Nanobody variants against a putative Chloroflexota aldolase

The target was a putative 4-hydroxy-4-methyl-2-oxoglutarate aldolase from Chloroflexota: MISVYPSPDILSKELIDSYRPLAPATLGHILETSMDSGIKAVYKPIKLLGPALTVQTYPQTMNAVAEALKIARPGDVLVIARGSENRHATTGEIGCLGYIERGIAGMITDGPVTDTVAIERMLFPVFSRGTVAMTSKTGGWGIEWGAVNVPVNVGSVVVNPGDMVFADEDGVLIASPQMAAEHLSFVEEKENWEAWVRQEIAKGRTISQCRSERPDPMTKVTVSTINQ

The starting nanobody, numbered sequentially and not by an antibody scheme, was: DVQLVESGGGLVQPGGSLRLSCAASGFKFDYYLMGWFRQAPGKEREFIGAISAFGENTYYEVSEKGRFTISRDNSKNTLYLQMNSLRPEDTAVYYCAAFRAGEFNKYYDYWGQGTLVTVSS

Predicted starting complex, target first:
Amino acid sequence: MISVYPSPDILSKELIDSYRPLAPATLGHILETSMDSGIKAVYKPIKLLGPALTVQTYPQTMNAVAEALKIARPGDVLVIARGSENRHATTGEIGCLGYIERGIAGMITDGPVTDTVAIERMLFPVFSRGTVAMTSKTGGWGIEWGAVNVPVNVGSVVVNPGDMVFADEDGVLIASPQMAAEHLSFVEEKENWEAWVRQEIAKGRTISQCRSERPDPMTKVTVSTINQ
Amino acid sequence: DVQLVESGGGLVQPGGSLRLSCAASGFKFDYYLMGWFRQAPGKEREFIGAISAFGENTYYEVSEKGRFTISRDNSKNTLYLQMNSLRPEDTAVYYCAAFRAGEFNKYYDYWGQGTLVTVSS
């Protein structure tokens, strides 16, 4: 049985667009929701940003992903939990073509994938735990278990439906829409400060001189977090 | 029904800059990978680079040392190519192309008519 829940409409286009020029690592200064280092980009450079369309699979079957695609919205990011299964590819070239057809912005899985050269040549963002040459078998072994739009655990992070997936070649950061909105101004300020520091260093100033003139925005957030 | 229309070409001096545009209609622009190609007189069509459907990812085939930048604005159904530090060897007809499936440097579903860029002193 596959349970399908509706996608929440809680991550605005404006908020997504505001994060688009920013780096996941900058938000990672203040959030602890980075997927573990085993979840890796299939190719580099890479970027992926959008609302999570979460899929819990039973290890032998991908039928829950097919159900997710029926309700997918343009810009959704598939987050596919495979559990401990690590011998069958979660997707390959043909699967990714289907995801692209449905408007999927990219995918993240704790399982392996295949056809990585083709995936890179599609510019379809994929993050996985490794690669394998063996594909998932048709018919799902006669077992049809899974759920769409439930909380999933991928890379040691709980991902809720509609969470912001914010990823690049360094990894995957997950933020609730509320946390993404709350911290946007800090991320923008931090990146503005870093850009300014880079310009000043190019002119011959030291980092100490820069910090004396403009304190690192992180010092303000750290104090606020302690008092809150 | 599908149209890709390049614009912004013209004559420019060496070292100059141009920004090419490709206006798209007749298909769901934000579902397609977009690419730029060029063809110099007497040469085969050369792949420049591609940009993913949502604009997050780019690939550049030619080692232009960062001289060319591909971008897109899905709200305007428009693809861009920013070309800086232009050289006479950049003289070519520039084409945009739309692609949904397969290899982005070999096969595209739709092609524009091209816009001429001439770089000469």

All structures and effects described here were predicted by computation, and none was tested experimentally.

The first mutant was F54Y+Y59H, both in CDR2. Binder Phe54 had rested against target loop residues Pro74, Gly75, Gly103 and Ala105, and binder Tyr59 against target Leu123. The pair was predicted to make the nanobody bind better. Tyr54 gave up Pro74 but hydrogen-bonded to the backbone of target Gly75 and Gly103, while His59 stayed on Leu123. Elsewhere, binder Phe104 gained a backbone hydrogen bond to target Arg121, and binder Glu103 came close to target Glu93. Neither mutation could be credited alone. This mutant became the template, the best design so far and the parent of the mutants that followed.

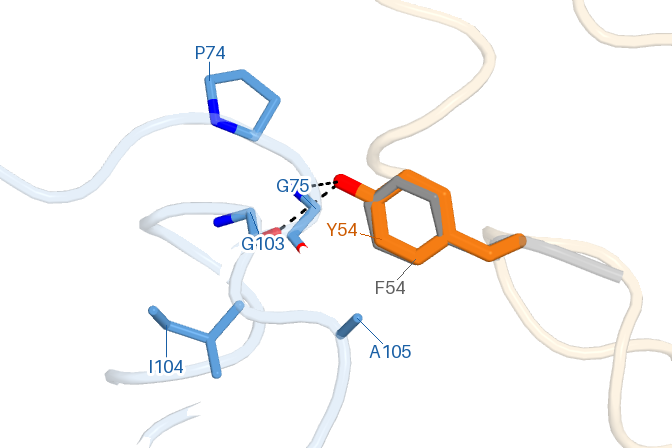
F54Y, with the old side chain in gray, the new one in orange, and target Pro74, Gly75, Gly103 and Ala105 in blue. Only one of the repeated predictions is pictured each time, with dashes for its possible hydrogen bonds; some don't hold up in repeat predictions, and the text doesn't count them.

A101M+F104D altered CDR3, where binder Ala101 had touched target helix residue Leu97 and binder Phe104 had lain against target Arg121 and Leu123. In the model, the pair hurt binding severely, and no reliable binding arrangement emerged. A carboxylate probably suited the nonpolar ring site poorly, although the longer methionine could also have interfered.

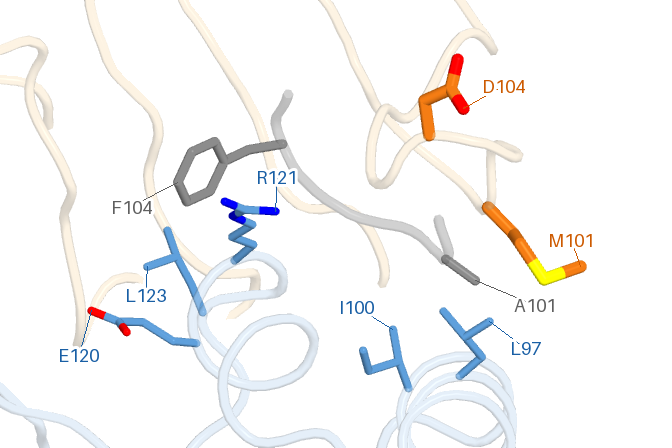
A101M+F104D overlaid on the template's pose, with target Leu97, Arg121 and Leu123.

Y54F+F104Q removed the hydroxyl from binder Tyr54, which had bonded to the target's Gly75 and Gly103 backbone, and replaced the ring lying on target Arg121 and Leu123 with an amide. The predicted effect on binding was strongly unfavorable. The nanobody could not be placed with confidence. Since the starting design had docked with Phe54, the loss of binder Phe104 was the likelier cause.

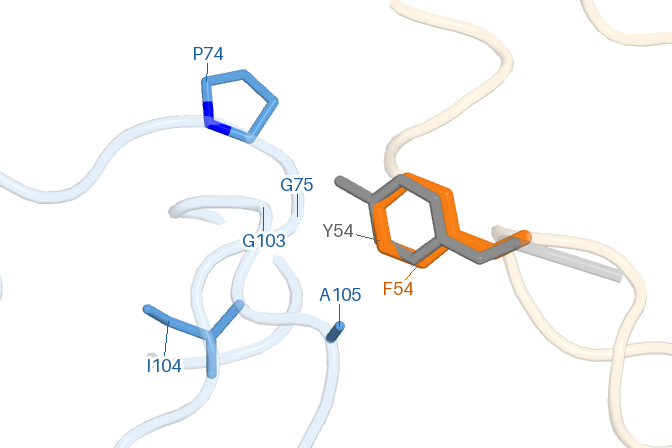
The Y54F mutation beside target Pro74, Gly75, Gly103 and Ala105.

E56L+N105I made a CDR2 and a CDR3 position hydrophobic. Binder Glu56 had formed a salt bridge with target Arg20, touched Lys47 and bonded to the Leu49 backbone, while binder Asn105 had only grazed target Arg121. The mutant was predicted to bind about as well as the template and was not kept. Leu56 lay against target Arg20, Lys47, Leu48 and Leu49, and Ile105 made no lasting contact. Binder Phe99 reached target Leu97 and the Tyr54 backbone bonded to Arg20, but binder Arg100 and Phe104 lost their hydrogen bonds. The gains may have offset the lost polar contacts.

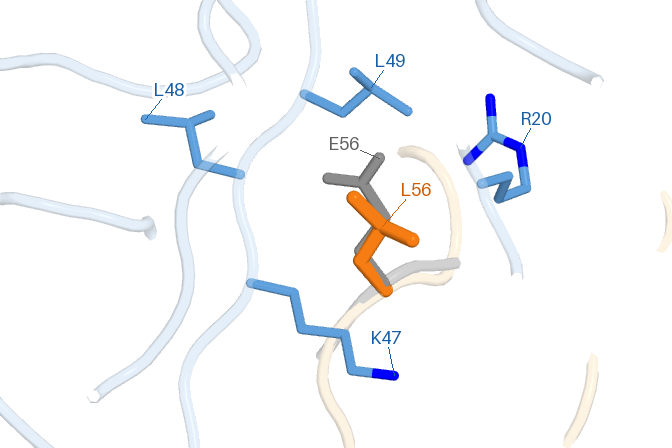
E56L among target Arg20, Lys47, Leu48 and Leu49.

S52V+N57M changed CDR2, where binder Ser52 had brushed target Leu123 and binder Asn57 had hydrogen-bonded to the backbone of Lys47 in a target strand. The pair greatly hurt modelled binding, leaving no trustworthy complex. Methionine cannot reproduce an amide's hydrogen bonding, and a branched valine may have crowded the serine's position. Either could have been responsible.

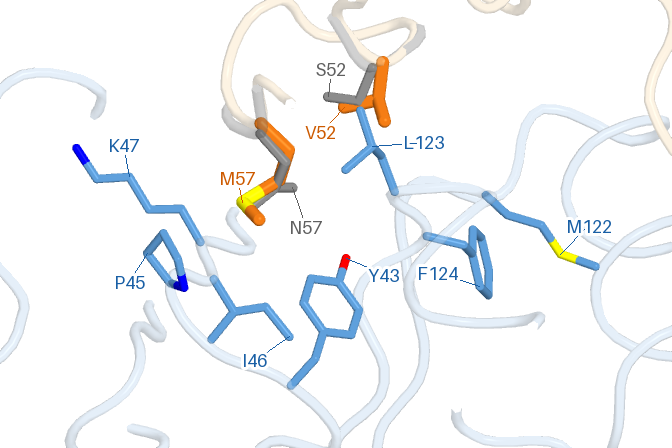
S52V+N57M overlaid on the template's pose, with target Pro45, Ile46, Lys47 and Leu123.

Y31W+N57S enlarged the CDR1 ring that had touched target Pro74, Glu101 and Gly103, and shortened the side chain bonded to the target's Lys47 backbone. Its computed effect was highly unfavorable, and the model found no convincing pose. Serine may have been too short to reach the strand, or tryptophan too large for its site.

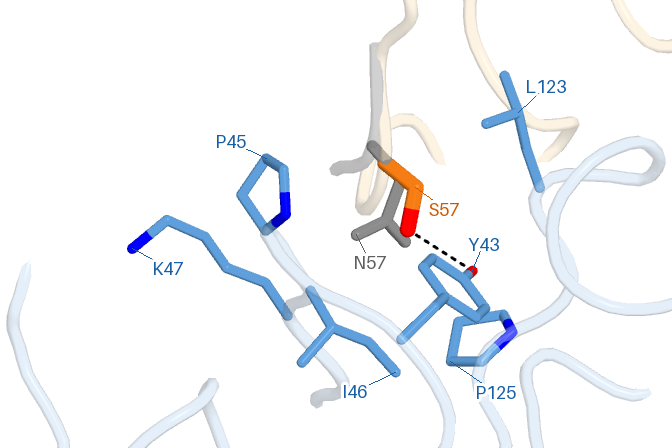
The N57S mutation near target Pro45, Ile46, Lys47 and Pro125.

E103Y+N105Y put tyrosines into CDR3. Binder Glu103 had touched target Ala118 and Arg121 while sitting near the like-charged Glu93, and binder Asn105 had skimmed Arg121. The pair left predicted binding about the same and was set aside. Tyr103 hydrogen-bonded to target Glu93 and touched Met122, and Tyr105 leaned on Arg121. Binder Leu33 also reached Met122, while binder Glu56 lost its bond to target Leu49. Relieving the apparent charge conflict brought no net gain here.

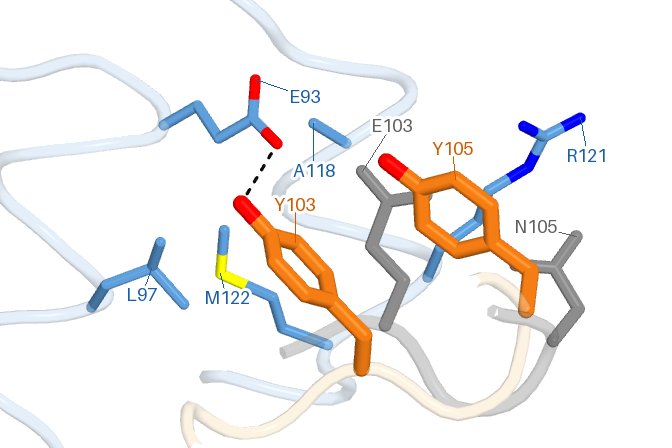
E103Y+N105Y with target Glu93, Ala118, Arg121 and Met122.

E56Q+N57Y neutralized the binder's salt-bridge partner for target Arg20 and replaced the neighboring asparagine bonded to the target's Lys47 backbone. When binding was modelled, the pair hurt it badly, and no dependable pose remained. Because Glu56 had already been replaced without much cost, suspicion fell on the loss of Asn57, now shared by three poorly ranked mutants, though never isolated.

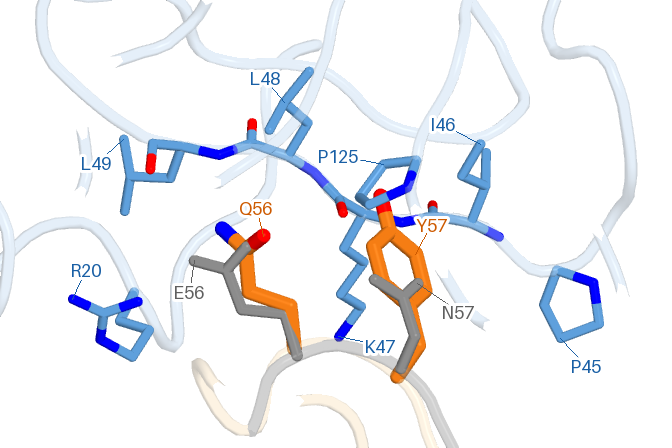
E56Q+N57Y overlaid on the template's pose, with target Arg20, Lys47 and Leu49.

E103Y alone replaced the binder glutamate that lay against target Ala118 and Arg121, close to Glu93. Its predicted effect was essentially null, and the template stayed. Tyr103 hydrogen-bonded to Glu93 and kept the other helix contacts, and binder Leu33 reached target Met122. However, binder Glu56 and Arg100 lost their bonds to the backbone of target Leu49 and Glu101, respectively, which may have cancelled the local benefit.

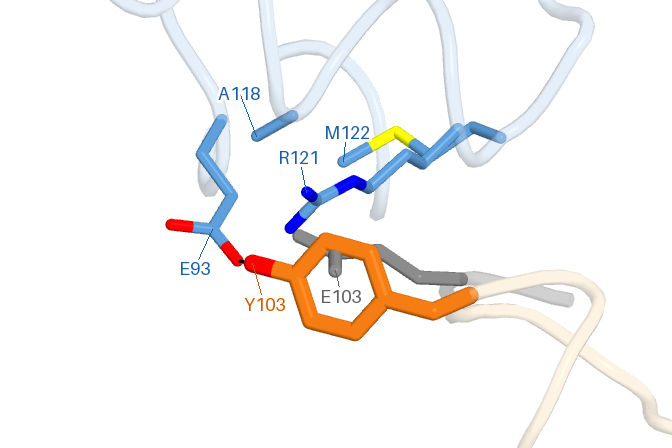
E103Y facing target Glu93, Ala118, Arg121 and Met122.

A101V+E103Q enlarged the binder alanine resting on target Leu97 and removed the negative charge near target Glu93. The nanobody was predicted to bind much as before, so neither mutation was carried forward. Val101 touched target Leu97 and Glu101, and Gln103 hydrogen-bonded to Glu93. Binder Asn57 gained contact with target Leu123, while binder Glu56 again lost its bond to Leu49. There appeared to be room for a little more bulk at binder position 101.

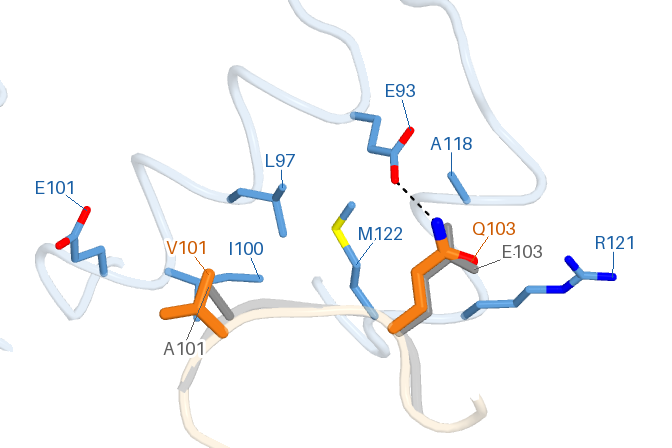
A101V+E103Q with target Glu93, Leu97, Glu101 and Arg121.

F104D alone exchanged the CDR3 ring on target Arg121 and Leu123 for a short acid. It hurt predicted binding sharply, and the model no longer settled on a complex. This mutation was therefore enough to explain the result of A101M+F104D. Despite the arginine's positive charge, the site seemed to need a nonpolar surface against the leucine and the arginine's aliphatic stem.

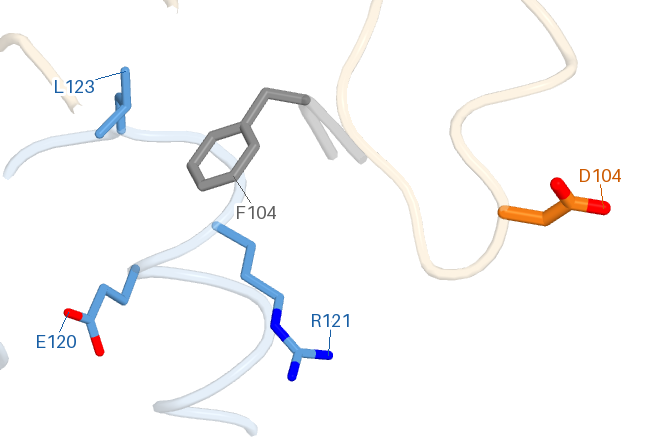
F104D overlaid on the template's pose, with target Glu120, Arg121 and Leu123.

S52I+F104Y enlarged binder Ser52, at the edge of target Leu123, and added a hydroxyl to the ring on target Arg121 and Leu123. The modelled effect was very unfavorable, with no credible pose to inspect. The hydroxyl may have been buried without a partner. Equally, this mutant shared a branched residue at position 52 with S52V+N57M, so crowding there could have explained both.

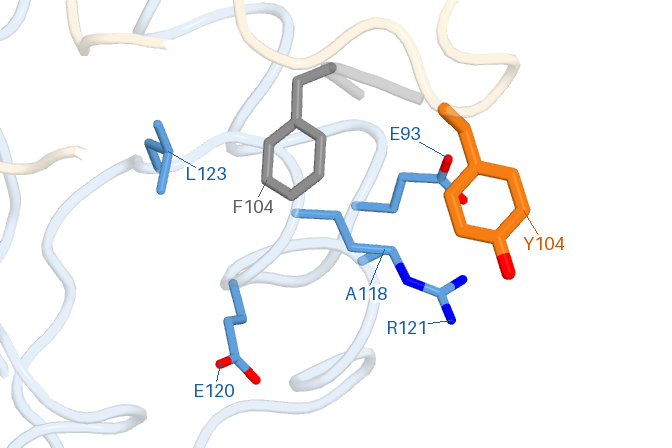
F104Y overlaid on the template's pose, with target Glu93, Ala118, Arg121 and Leu123.

Y31F+F99Q combined mutations in CDR1 and CDR3. Binder Tyr31 had touched target Pro74, Glu101 and Gly103, whereas binder Phe99 had no persistent contact with the target. The pair was predicted to make the nanobody bind better, and this mutant became the template. Phe31 kept Pro74 and Gly103 but no longer touched Glu101, and Gln99 also stayed off the target. The contacts did not explain the gain or show which mutation supplied it.

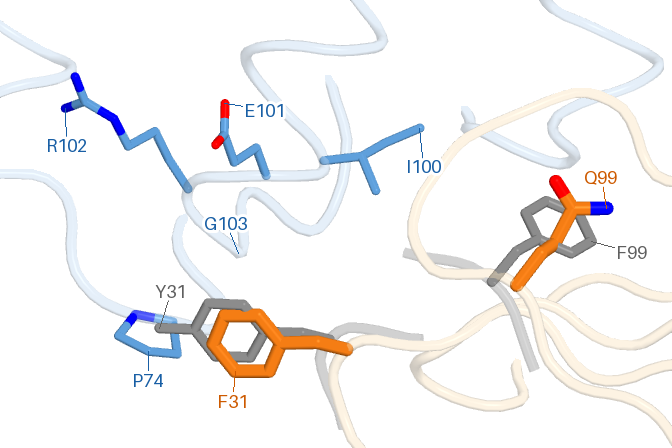
Y31F+F99Q with target Pro74, Glu101, Arg102 and Gly103.

E103Y was then made on this template, in which binder Glu103 touched target Ala118, formed a salt bridge with Arg121 and still sat near Glu93. The mutation helped predicted binding and was carried forward. Tyr103 hydrogen-bonded to target Glu93 and lay against Glu93, Ala118, Arg121 and Met122. A neutral ring with a hydrogen-bond donor plausibly suited this partly acidic, partly nonpolar helical surface. Similar contacts had brought no gain earlier, however, so the benefit seemed to depend on the Y31F+F99Q background, for reasons the contacts left unclear.

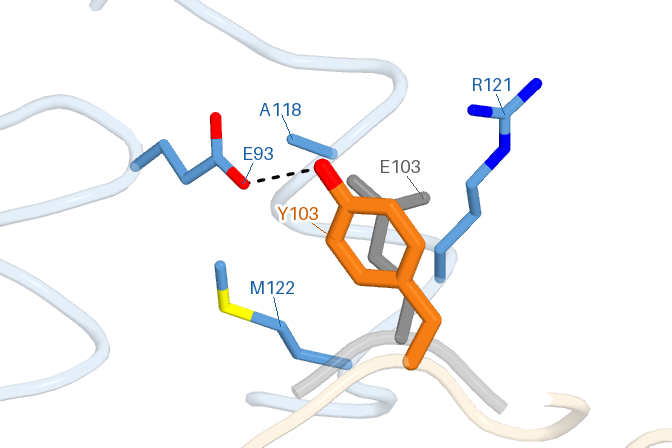
E103Y among target Glu93, Ala118, Arg121 and Met122.

L33P replaced the CDR1 leucine that had rested on target Leu123. Its predicted effect was strongly unfavorable, and the nanobody's position on the target became uncertain. Proline lacks both leucine's reach and a backbone NH, so it may have distorted the end of CDR1 as well as removing a hydrophobic contact.

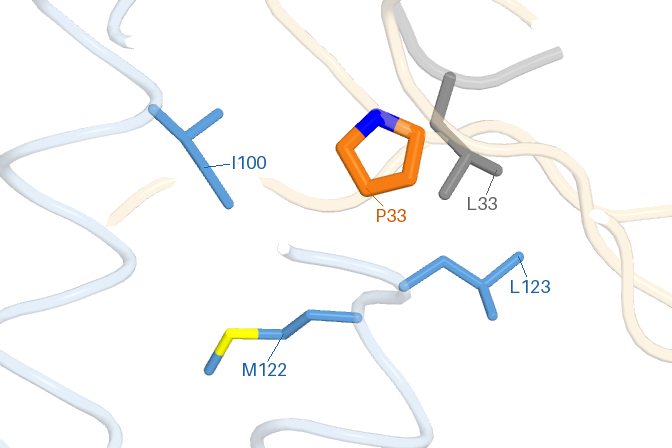
L33P near target Ile100, Met122 and Leu123.

Y54F removed the hydroxyl from binder Tyr54, which in this template touched target Gly75, Gly103 and Ala105 and bonded through its own backbone to target Arg20. The mutant was predicted to bind about equally well, and Tyr54 stayed. Phe54 retained the Arg20 bond and the Gly75 and Ala105 contacts. The hydroxyl seemed dispensable here, which supported F104Q as the damaging half of Y54F+F104Q.

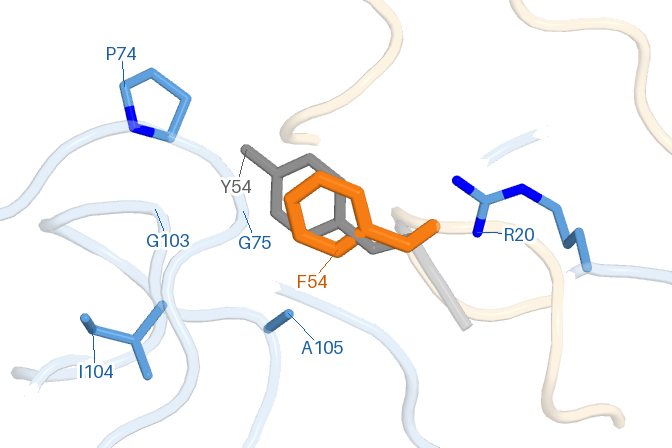
Y54F with target Arg20, Gly75, Gly103 and Ala105.

K28D+Y54F paired the same change at the target's Gly75 and Gly103 loops with a charge reversal at binder Lys28, a CDR1 residue without a stable target contact. The pair neither clearly helped nor hurt modelled binding and was not kept. Asp28 also stayed clear of the target, while Phe54 held the tyrosine's contacts and added target Pro74. Binder Ser52 settled against target Leu123, and binder Tyr103 lost target Ala118. Position 28 was probably too peripheral for its charge to matter.

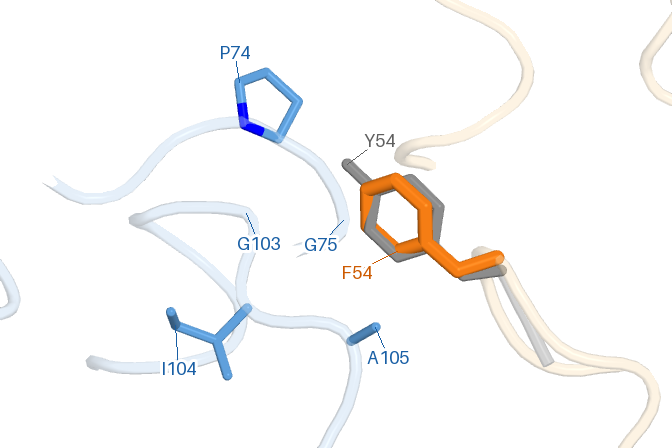
The Y54F mutation against target Pro74, Gly75, Gly103 and Ala105.

The best design overall carried Y31F+F54Y+Y59H+F99Q+E103Y. It was predicted to bind far better than the start, with moderate confidence in its modelled interface. Its sequence was: DVQLVESGGGLVQPGGSLRLSCAASGFKFDFYLMGWFRQAPGKEREFIGAISAYGENTHYEVSEKGRFTISRDNSKNTLYLQMNSLRPEDTAVYYCAAQRAGYFNKYYDYWGQGTLVTVSS

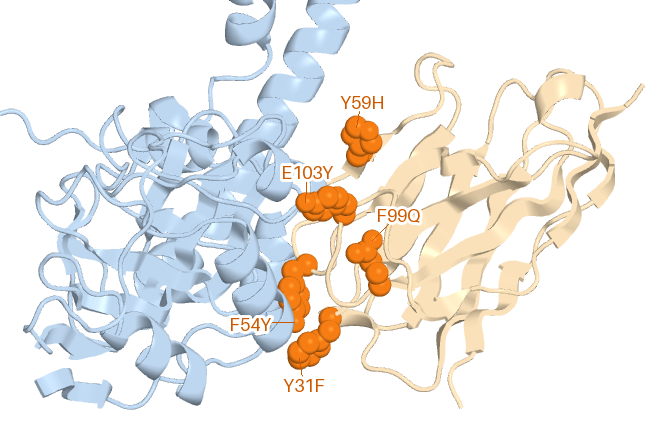
The whole final complex, with the target in pale blue, the binder in pale orange and the side chains that differ from the start as orange spheres.

Overall, the predictions favored a binder that covered target Leu123 and the adjoining helix around Arg121. Binder Phe104 and Leu33 provided nonpolar packing there, with His59 alongside. At binder position 103, they favored a tyrosine able to lie on the helices and bond to target Glu93, though only once Phe31 and Gln99 were present. On the target loops around Pro74, Gly75 and Gly103, the favored designs placed aromatic rings, with phenylalanine at binder position 31 and either tyrosine or phenylalanine at 54. They also kept binder Asn57 and Arg100 as polar partners for the backbone of target Lys47 and Glu101, although Arg100 was never varied.

The predictions argued most directly against an acid at binder position 104 and proline at 33. Evidence from paired mutations also counselled against glutamine or tyrosine at 104, branched residues at 52, tryptophan at 31 and replacing Asn57. Binder positions 28, 56 and 105, and valine at 101, offered some latitude but no predicted gain.